The starting design was a 113-residue nanobody modelled against a bacterial cupin type-2 domain-containing protein.

Target: MDHKHSTPTHQALDVAPFGARLSAAHSSVLFKAEDLEVIRVVLRHGQTLPPHRVPGSVSLQCLEGRLEVMIGQTVHELSAKQLIHLPANMPHAVRALEDSSAIATIVLCSA

Starting nanobody: QVQLVESGGGLVQPGRSLRLSCAASGYISKDTGRAWYRQAPGKQRELVASIYGKKYKDYADSVKGRFTISRDNGKNTVYLQMNSLKPEDTAVYYCNVLWLGYWGQGTQVTVSS

Folding the sequences together gives this model.
Amino acid sequence: MDHKHSTPTHQALDVAPFGARLSAAHSSVLFKAEDLEVIRVVLRHGQTLPPHRVPGSVSLQCLEGRLEVMIGQTVHELSAKQLIHLPANMPHAVRALEDSSAIATIVLCSA
Amino acid sequence: QVQLVESGGGLVQPGRSLRLSCAASGYISKDTGRAWYRQAPGKQRELVASIYGKKYKDYADSVKGRFTISRDNGKNTVYLQMNSLKPEDTAVYYCNVLWLGYWGQGTQVTVSS
Repeated sequence: MDHKHSTPTHQALDVAPFGARLSAAHSSVLFKAEDLEVIRVVLRHGQTLPPHRVPGSVSLQCLEGRLEVMIGQTVHELSAKQLIHLPANMPHAVRALEDSSAIATIVLCSA
Repeated sequence: QVQLVESGGGLVQPGRSLRLSCAASGYISKDTGRAWYRQAPGKQRELVASIYGKKYKDYADSVKGRFTISRDNGKNTVYLQMNSLKPEDTAVYYCNVLWLGYWGQGTQVTVSS
């Protein structure tokens, strides 16, 4: 039942911090729709999401740990319980300053 | 849980073409962002091309008009068609699943006369 078209998109999902289970956690897609993709991101200390850009806005919400977020040429620290907007078409990158998990909500522009 | 395997690299003369492939083992959603990065000696890894779904494509300025990213979700594979290759395109090319953090081991592309 881990196949590609099985999860209903409007079922409530538990996004509590992993806590002690973070060391065994992995990034995963929580759900997606035609215009939105939501990913639980897990990064180990020092791990990065290298620079890229997305045609839509991204909301990045840190759930646990601490992240360094580069947006364009500016650097921001994102701690647990903080949320930051990554503007469309602006390069951004993420580096974990400690083991972290976050929710990335990615707007996918429809034609 | 996902392994990515790049193929299609090699040594070619300037002006020629190569097509890189990135096959994934394990499940990746058809709309999840996929990307190619490259790293030349002594330089930082840089984005070459990315694709979200089938229609949201982005390219580095240095490759626009020469490179095309595409995906075949039935084969769980992403391609990079590289035309009009230049010596400046020499690098190790890596595929990546955006936000999920899976990387391939890389494939060498060398453009040299």

Numbering runs sequentially along each chain, without an antibody scheme. The nanobody's CDR3 pushed Trp99 into a largely hydrophobic pocket lined by target residues including Ile39, Leu49, His52 and Ile106. Its CDR2 and framework lay along the target's Pro50–Pro55 loop, while CDR1 reached the target's Lys32 and Glu37.

Every structure and effect here comes from computational prediction of the interface, not from measurement. Each design added swaps to the best one so far, the parent.

## Design 1

Arg34Met + Tyr52Ile was a predicted regression from the parent. In CDR2, Tyr52 had rested against the target's Val54, Pro55 and Leu108, while Arg34 in CDR1 had no stable contact. The variant could not be placed reliably. Losing the broad ring may explain that, though the swaps came together.

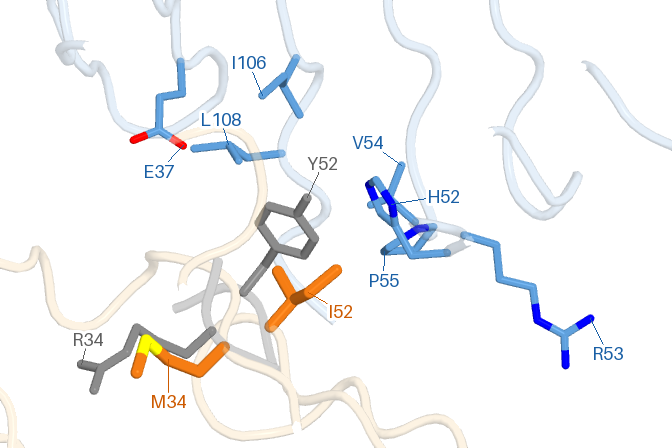
Tyr52Ile and Arg34Met near target Val54, Pro55 and Leu108, with old side chains gray, new ones orange and target residues blue. The close-ups each come from a single predicted structure, whose polar contacts are dashed; the description keeps to bonds found in a majority of the models.

## Design 2

Tyr52Arg seemed to diminish predicted affinity. Again no dependable pose emerged, this time from a lone swap. A flexible, charged side chain was probably a poor substitute for a ring on this nonpolar patch.

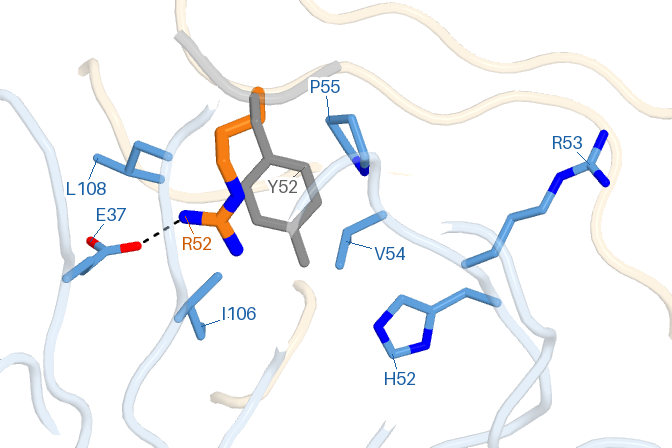
Tyr52Arg beside target Val54, Pro55 and Leu108.

## Design 3

Tyr59Phe + Leu100Phe + Gly101Met came out as affinity-reducing in the model. In CDR3, Phe100 traded the target's Val29 for Ile39, and Met101 spread across target Leu43 and Gln47–Leu49. Position 59 in CDR2 lost its faint touch on target Arg53. The added packing did not explain the decline.

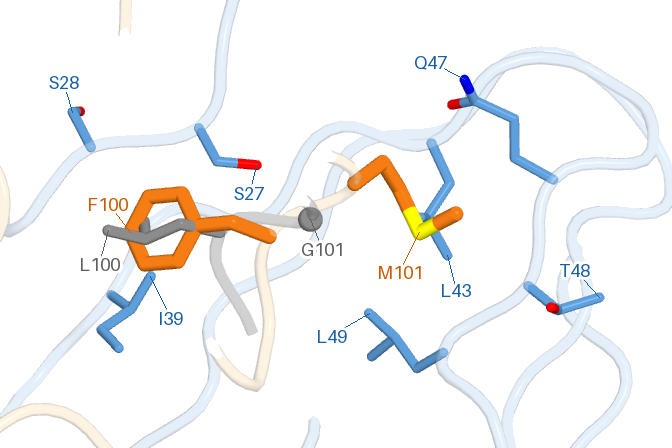
Leu100Phe and Gly101Met with target Ser27, Ile39, Leu43 and Leu49.

## Design 4

Tyr56His was a predicted improvement and became the parent. The smaller CDR2 ring still lay on the target's Pro55. Nearby, the binder's Tyr52 left target Leu108 to pack against and hydrogen-bond with target His52, so the benefit may have been indirect.

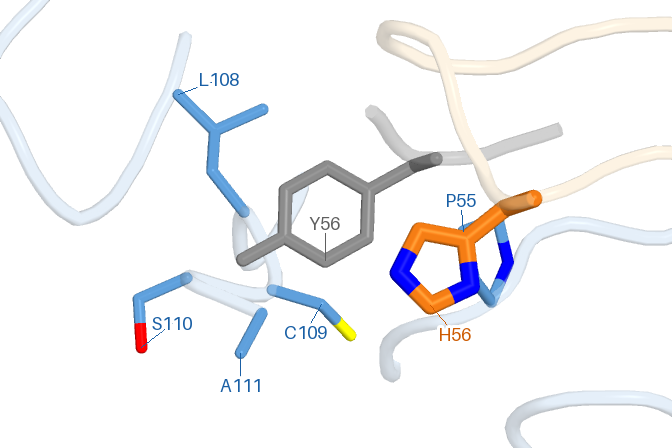
Tyr56His near target Pro55, Leu108 and Cys109.

## Design 5

Tyr27Arg + Tyr102Thr appeared to weaken predicted binding. Tyr27 in CDR1 had leaned on the target's His5, and Tyr102 in CDR3 had grazed its Ser27. Neither replacement held a contact, and framework Tyr37 lost a hydrogen bond to the target's Pro50 backbone.

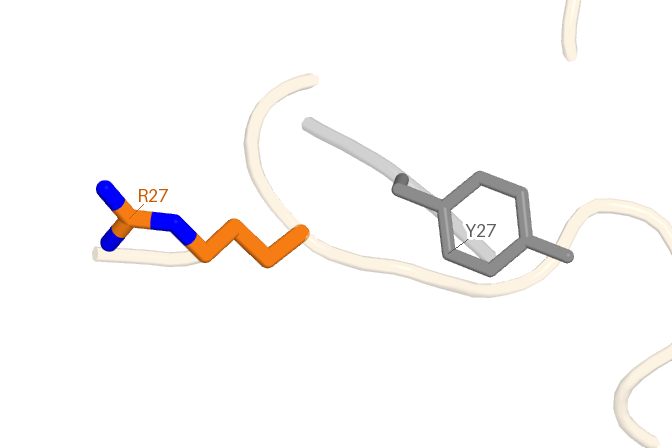
Tyr27Arg, with the old binder overlaid on the new pose and no target residue near enough to draw.

## Design 6

Gly33Tyr + Trp99Phe registered as affinity-enhancing in the model, and both swaps were kept. Tyr33 gave CDR1 a ring against the target's Val54, where glycine had offered nothing. Phe99 filled less of the pocket but retained target Ile39, His52, Val54 and Ile106.

The binder's Tyr52 also gained a hydrogen bond to target Glu37 and packing on Ile106 and Leu108, while its Asp31 lost a salt bridge to target Lys32. The smaller pocket residue may have let its neighbors settle, but neither swap was tested alone.

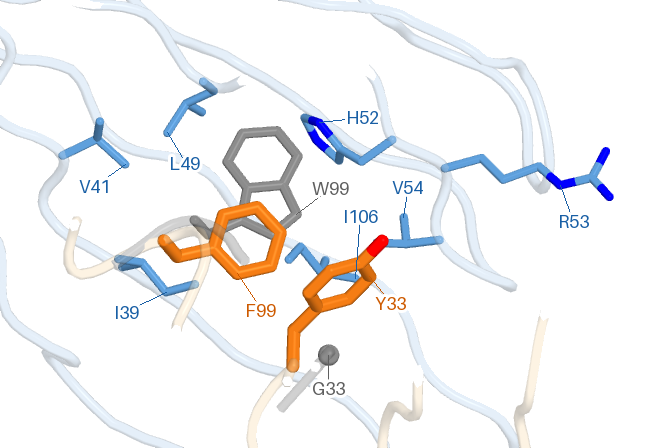
Trp99Phe and Gly33Tyr among target Ile39, His52, Val54 and Ile106.

## Design 7

Tyr27Asp + Asp58Glu + Leu98Val was a large predicted regression, with no trustworthy pose. In the parent, Tyr27 touched the target's His3, CDR2's Asp58 formed a salt bridge with its Arg53, and CDR3's Leu98 covered its Leu49, Pro50 and His52. Shortening the leucine or lengthening the acid could each have spoiled the fit.

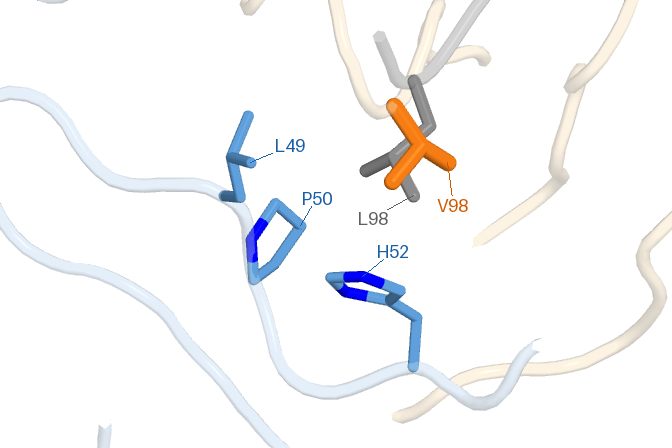
Leu98Val beside target Leu49, Pro50 and His52.

## Design 8

Asp31Tyr + Leu100Ala seemed to lower predicted affinity. Asp31 in CDR1 had only brushed the target's Lys32, whereas Tyr31 packed on target Ser27–Val29 and Ile39 and made backbone hydrogen bonds there. Ala100 gave up most of leucine's hold on that same stretch, and the binder's Phe99 slipped off target His52 and Val54. The new ring apparently could not compensate.

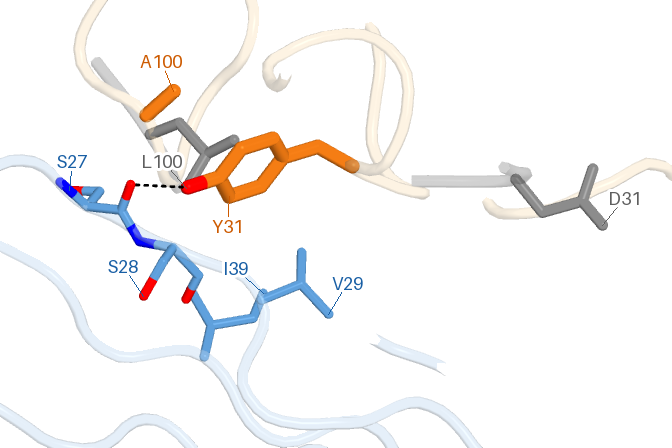
Asp31Tyr and Leu100Ala near target Ser27, Val29 and Ile39, with the old binder overlaid on the new pose.

## Design 9

Leu100Ser was computed to be affinity-reducing. The small polar side chain abandoned the target's Ser27–Val29. The binder's Phe99 gained a backbone hydrogen bond to target Ser27 but again left His52 and Val54. Leucine's packing had presumably been worth more than the new bonding.

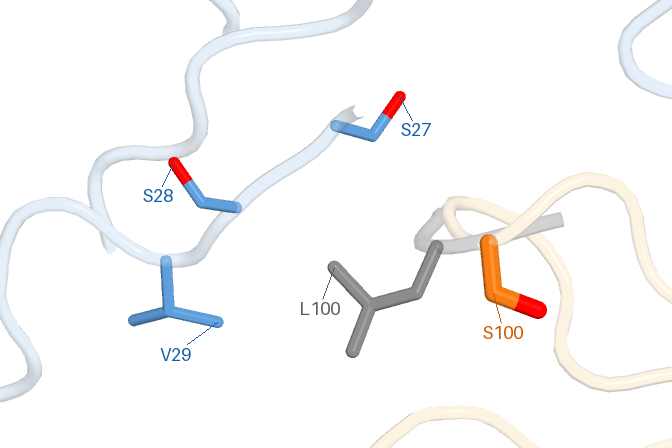
Leu100Ser beside target Ser27, Ser28 and Val29.

## Design 10

Asp58Pro + Phe99Tyr made essentially no predicted difference, and the parent stayed. Proline gave up the salt bridge to target Arg53, while Tyr99 remained in the pocket, exchanging target His52 for Leu49. Either both swaps were tolerated or their effects cancelled.

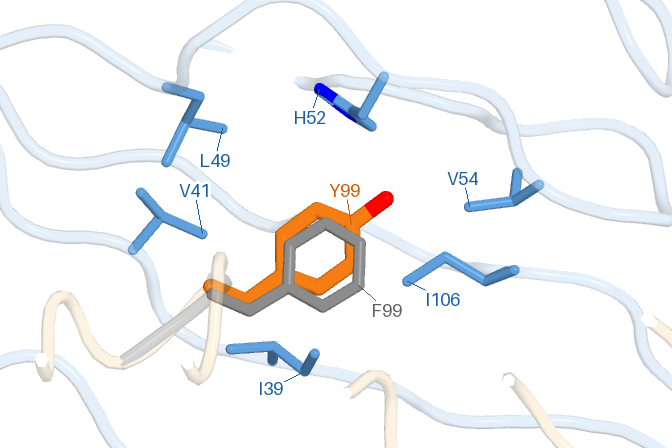
Phe99Tyr among target Ile39, Leu49, His52 and Ile106.

## Design 11

Asp31Trp + Tyr52Glu appeared to cut predicted affinity sharply, leaving the pose uncertain. Asp31 had contributed little, but Tyr52 had linked the target's Glu37 with its Val54, Pro55, Ile106 and Leu108. Glutamate would put negative charge beside another acid and a greasy surface, although the bulky tryptophan may also have mattered.

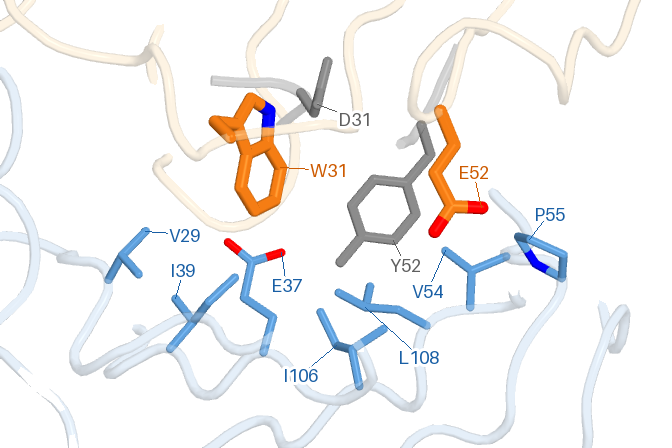
Tyr52Glu and Asp31Trp near target Val29, Glu37, Pro55 and Leu108.

## Design 12

Asp31Gly + Tyr52Ser was strongly affinity-reducing in the model, again without a settled pose. Serine kept a hydroxyl but lacked tyrosine's reach and flat face. Hydrophobic, positive, negative and small polar replacements had now all fared badly at position 52, suggesting that the ring mattered.

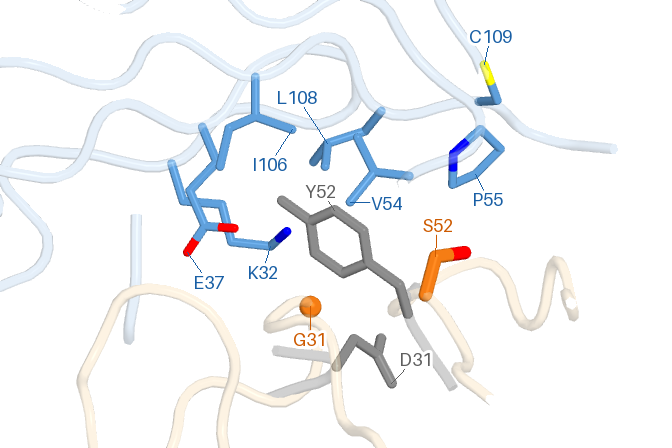
Tyr52Ser and Asp31Gly near target Lys32, Glu37, Pro55 and Leu108.

## Design 13

His56Tyr + Leu100Gln was a predicted step up, and both swaps were carried forward. The restored Tyr56 packed on the target's Pro55 and now hydrogen-bonded to its Cys109 backbone. The binder's Tyr33 added target His52 and a bond to the Arg53 backbone.

Gln100 only skimmed target Ser27, and Phe99 rearranged much as in design 9. The gain may therefore have come from the tyrosines, though nothing isolated it. Histidine's earlier advantage apparently depended on its surroundings.

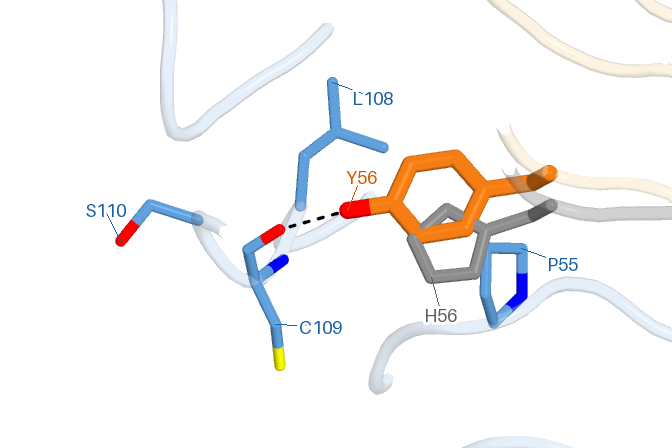
His56Tyr beside target Pro55, Leu108 and Cys109.

## Design 14

Tyr33Asp + Lys55Phe seemed to erode predicted affinity severely, and no reliable placement was found. Tyr33 had lain along the target's His52–Val54, and Lys55 in CDR2 had touched its Ala111. A short acid would struggle to replace that ring, but the phenylalanine's share was unknown.

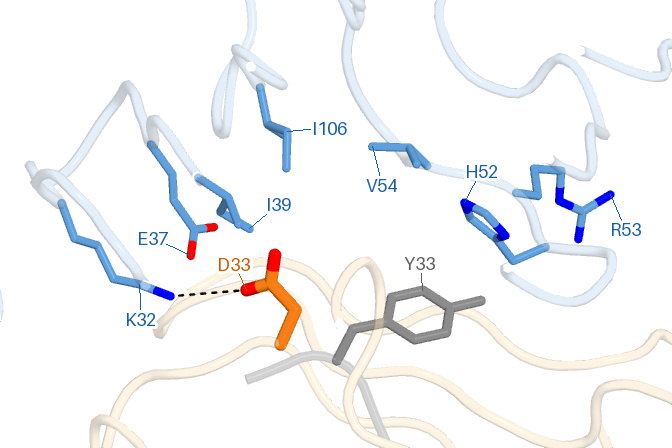
Tyr33Asp near target His52, Arg53 and Val54.

## Design 15

Tyr27Glu + Leu98Ser was heavily affinity-reducing in the prediction. Position 27 had no lasting contact before or after. Ser98 lost leucine's packing on target Leu49, Pro50 and His52, and the binder's Tyr52 came off target Val54 and Ile106. As in design 7, shrinking the leucine was a likely cause, though both designs also put an acid at 27.

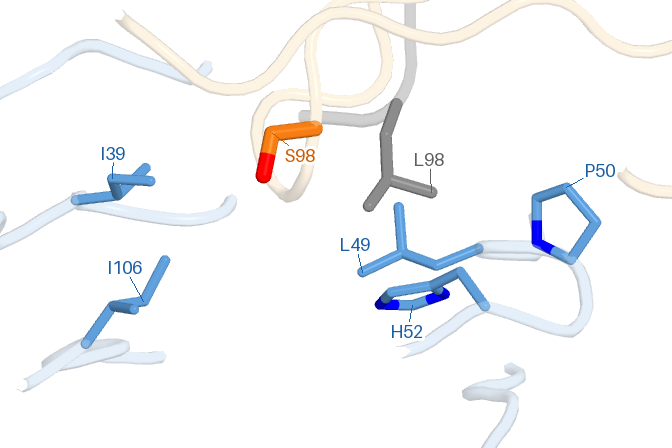
Leu98Ser beside target Leu49, Pro50 and His52.

## Design 16

Thr32Arg was a large predicted regression. The CDR1 threonine had no steady partner in this parent. Arginine reached the target's Val29 without forming a hydrogen bond, and the binder's Tyr33 lost its bond to the target's Arg53 backbone. An unsatisfied charge against a hydrophobic residue may have been costly.

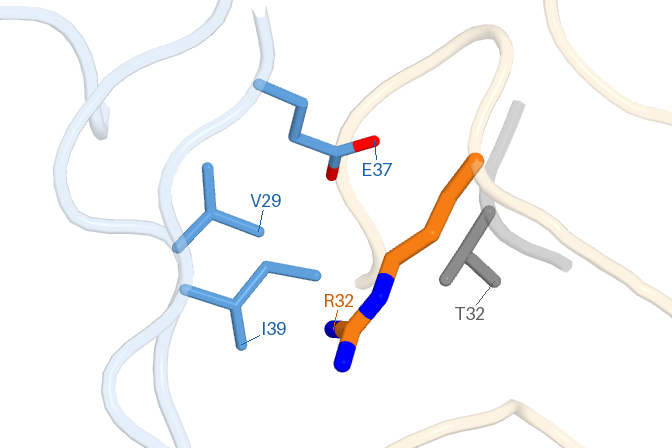
Thr32Arg near target Val29, Glu37 and Ile39.

## Design 17

Tyr33Trp + Asn96Arg appeared to reduce predicted affinity greatly, with no credible pose. Tryptophan lacked the hydroxyl of Tyr33, which had bonded to the target's Arg53 backbone. Asn96 in CDR3 had just grazed target Pro50. Either larger side chain could have crowded that target loop.

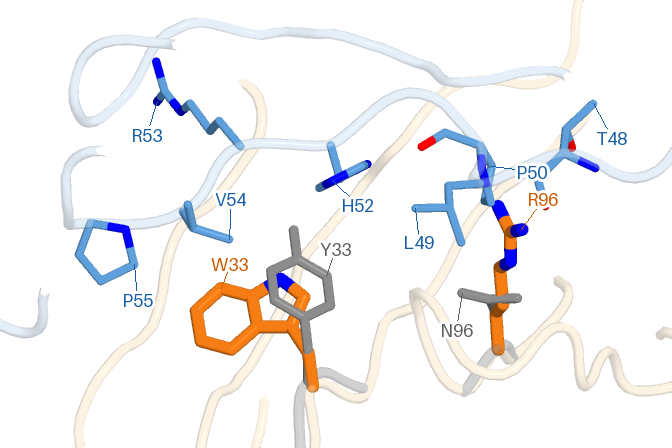
Tyr33Trp and Asn96Arg along target Pro50–Pro55, with the variant overlaid on the earlier design's pose.

## Design 18

Lys30Asn + Asp31Ser + Thr32Arg was computed to be affinity-enhancing, and all were kept. The pose shifted. Arg32 now packed against the target's Lys32 and Glu37, hydrogen-bonded to its Ala33 and Leu36 backbones, and bonded to Glu37 through its own backbone. Asn30, replacing a barely engaged lysine, met target Val29 and made a backbone bond to Lys32, while Ser31 stayed peripheral.

The binder's Tyr27 and Ile28 also gained packing, though Tyr33 lost target His52 and Arg53. Since arginine alone had fared so poorly, the neighboring swaps probably let it reach polar partners.

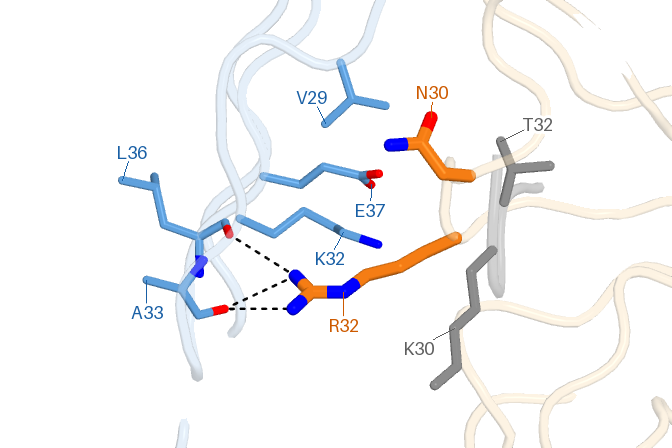
Thr32Arg and Lys30Asn with target Val29, Lys32, Ala33, Leu36 and Glu37.

## The resulting nanobody

Design 18 was the best overall, with a confidently modelled interface and far better predicted binding than the start. It carried Lys30Asn + Asp31Ser + Thr32Arg + Gly33Tyr + Trp99Phe + Leu100Gln.

Final nanobody: QVQLVESGGGLVQPGRSLRLSCAASGYISNSRYRAWYRQAPGKQRELVASIYGKKYKDYADSVKGRFTISRDNGKNTVYLQMNSLKPEDTAVYYCNVLFQGYWGQGTQVTVSS

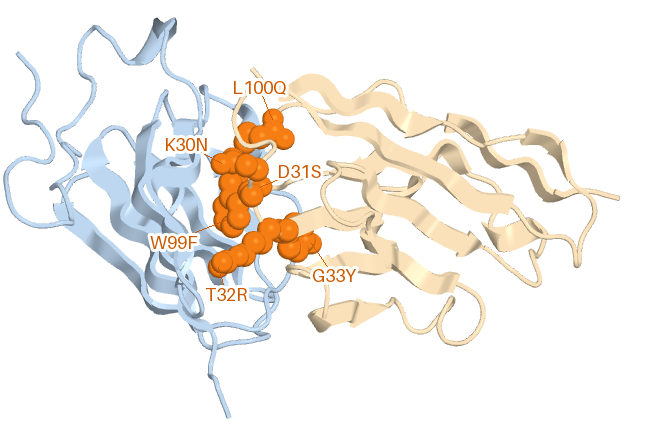
The final complex, with the target pale blue, the binder pale orange and side chains differing from the start as orange spheres.

## What this target wants

The predictions favored an aromatic and hydrophobic core. That meant Tyr52 spanning the target's Glu37 and Pro55–Leu108 patch, Tyr33 on its Val54, Leu98 on its Leu49 and His52, and a ring at binder position 99 in the Ile39–Ile106 pocket, where phenylalanine sufficed. Framework Tyr37 and Trp103 covered target Pro50.

At the edges, they favored tyrosine or histidine at 56, depending on context, and Arg32 bonding to the target's backbone when accompanied by Asn30 and Ser31. Asp58 paired with target Arg53 but may be dispensable.

The changes to avoid were replacing Tyr52, introducing Arg32 alone and putting serine at 100. Shrinking Leu98 or replacing Tyr33 also looked risky, though those swaps never came singly.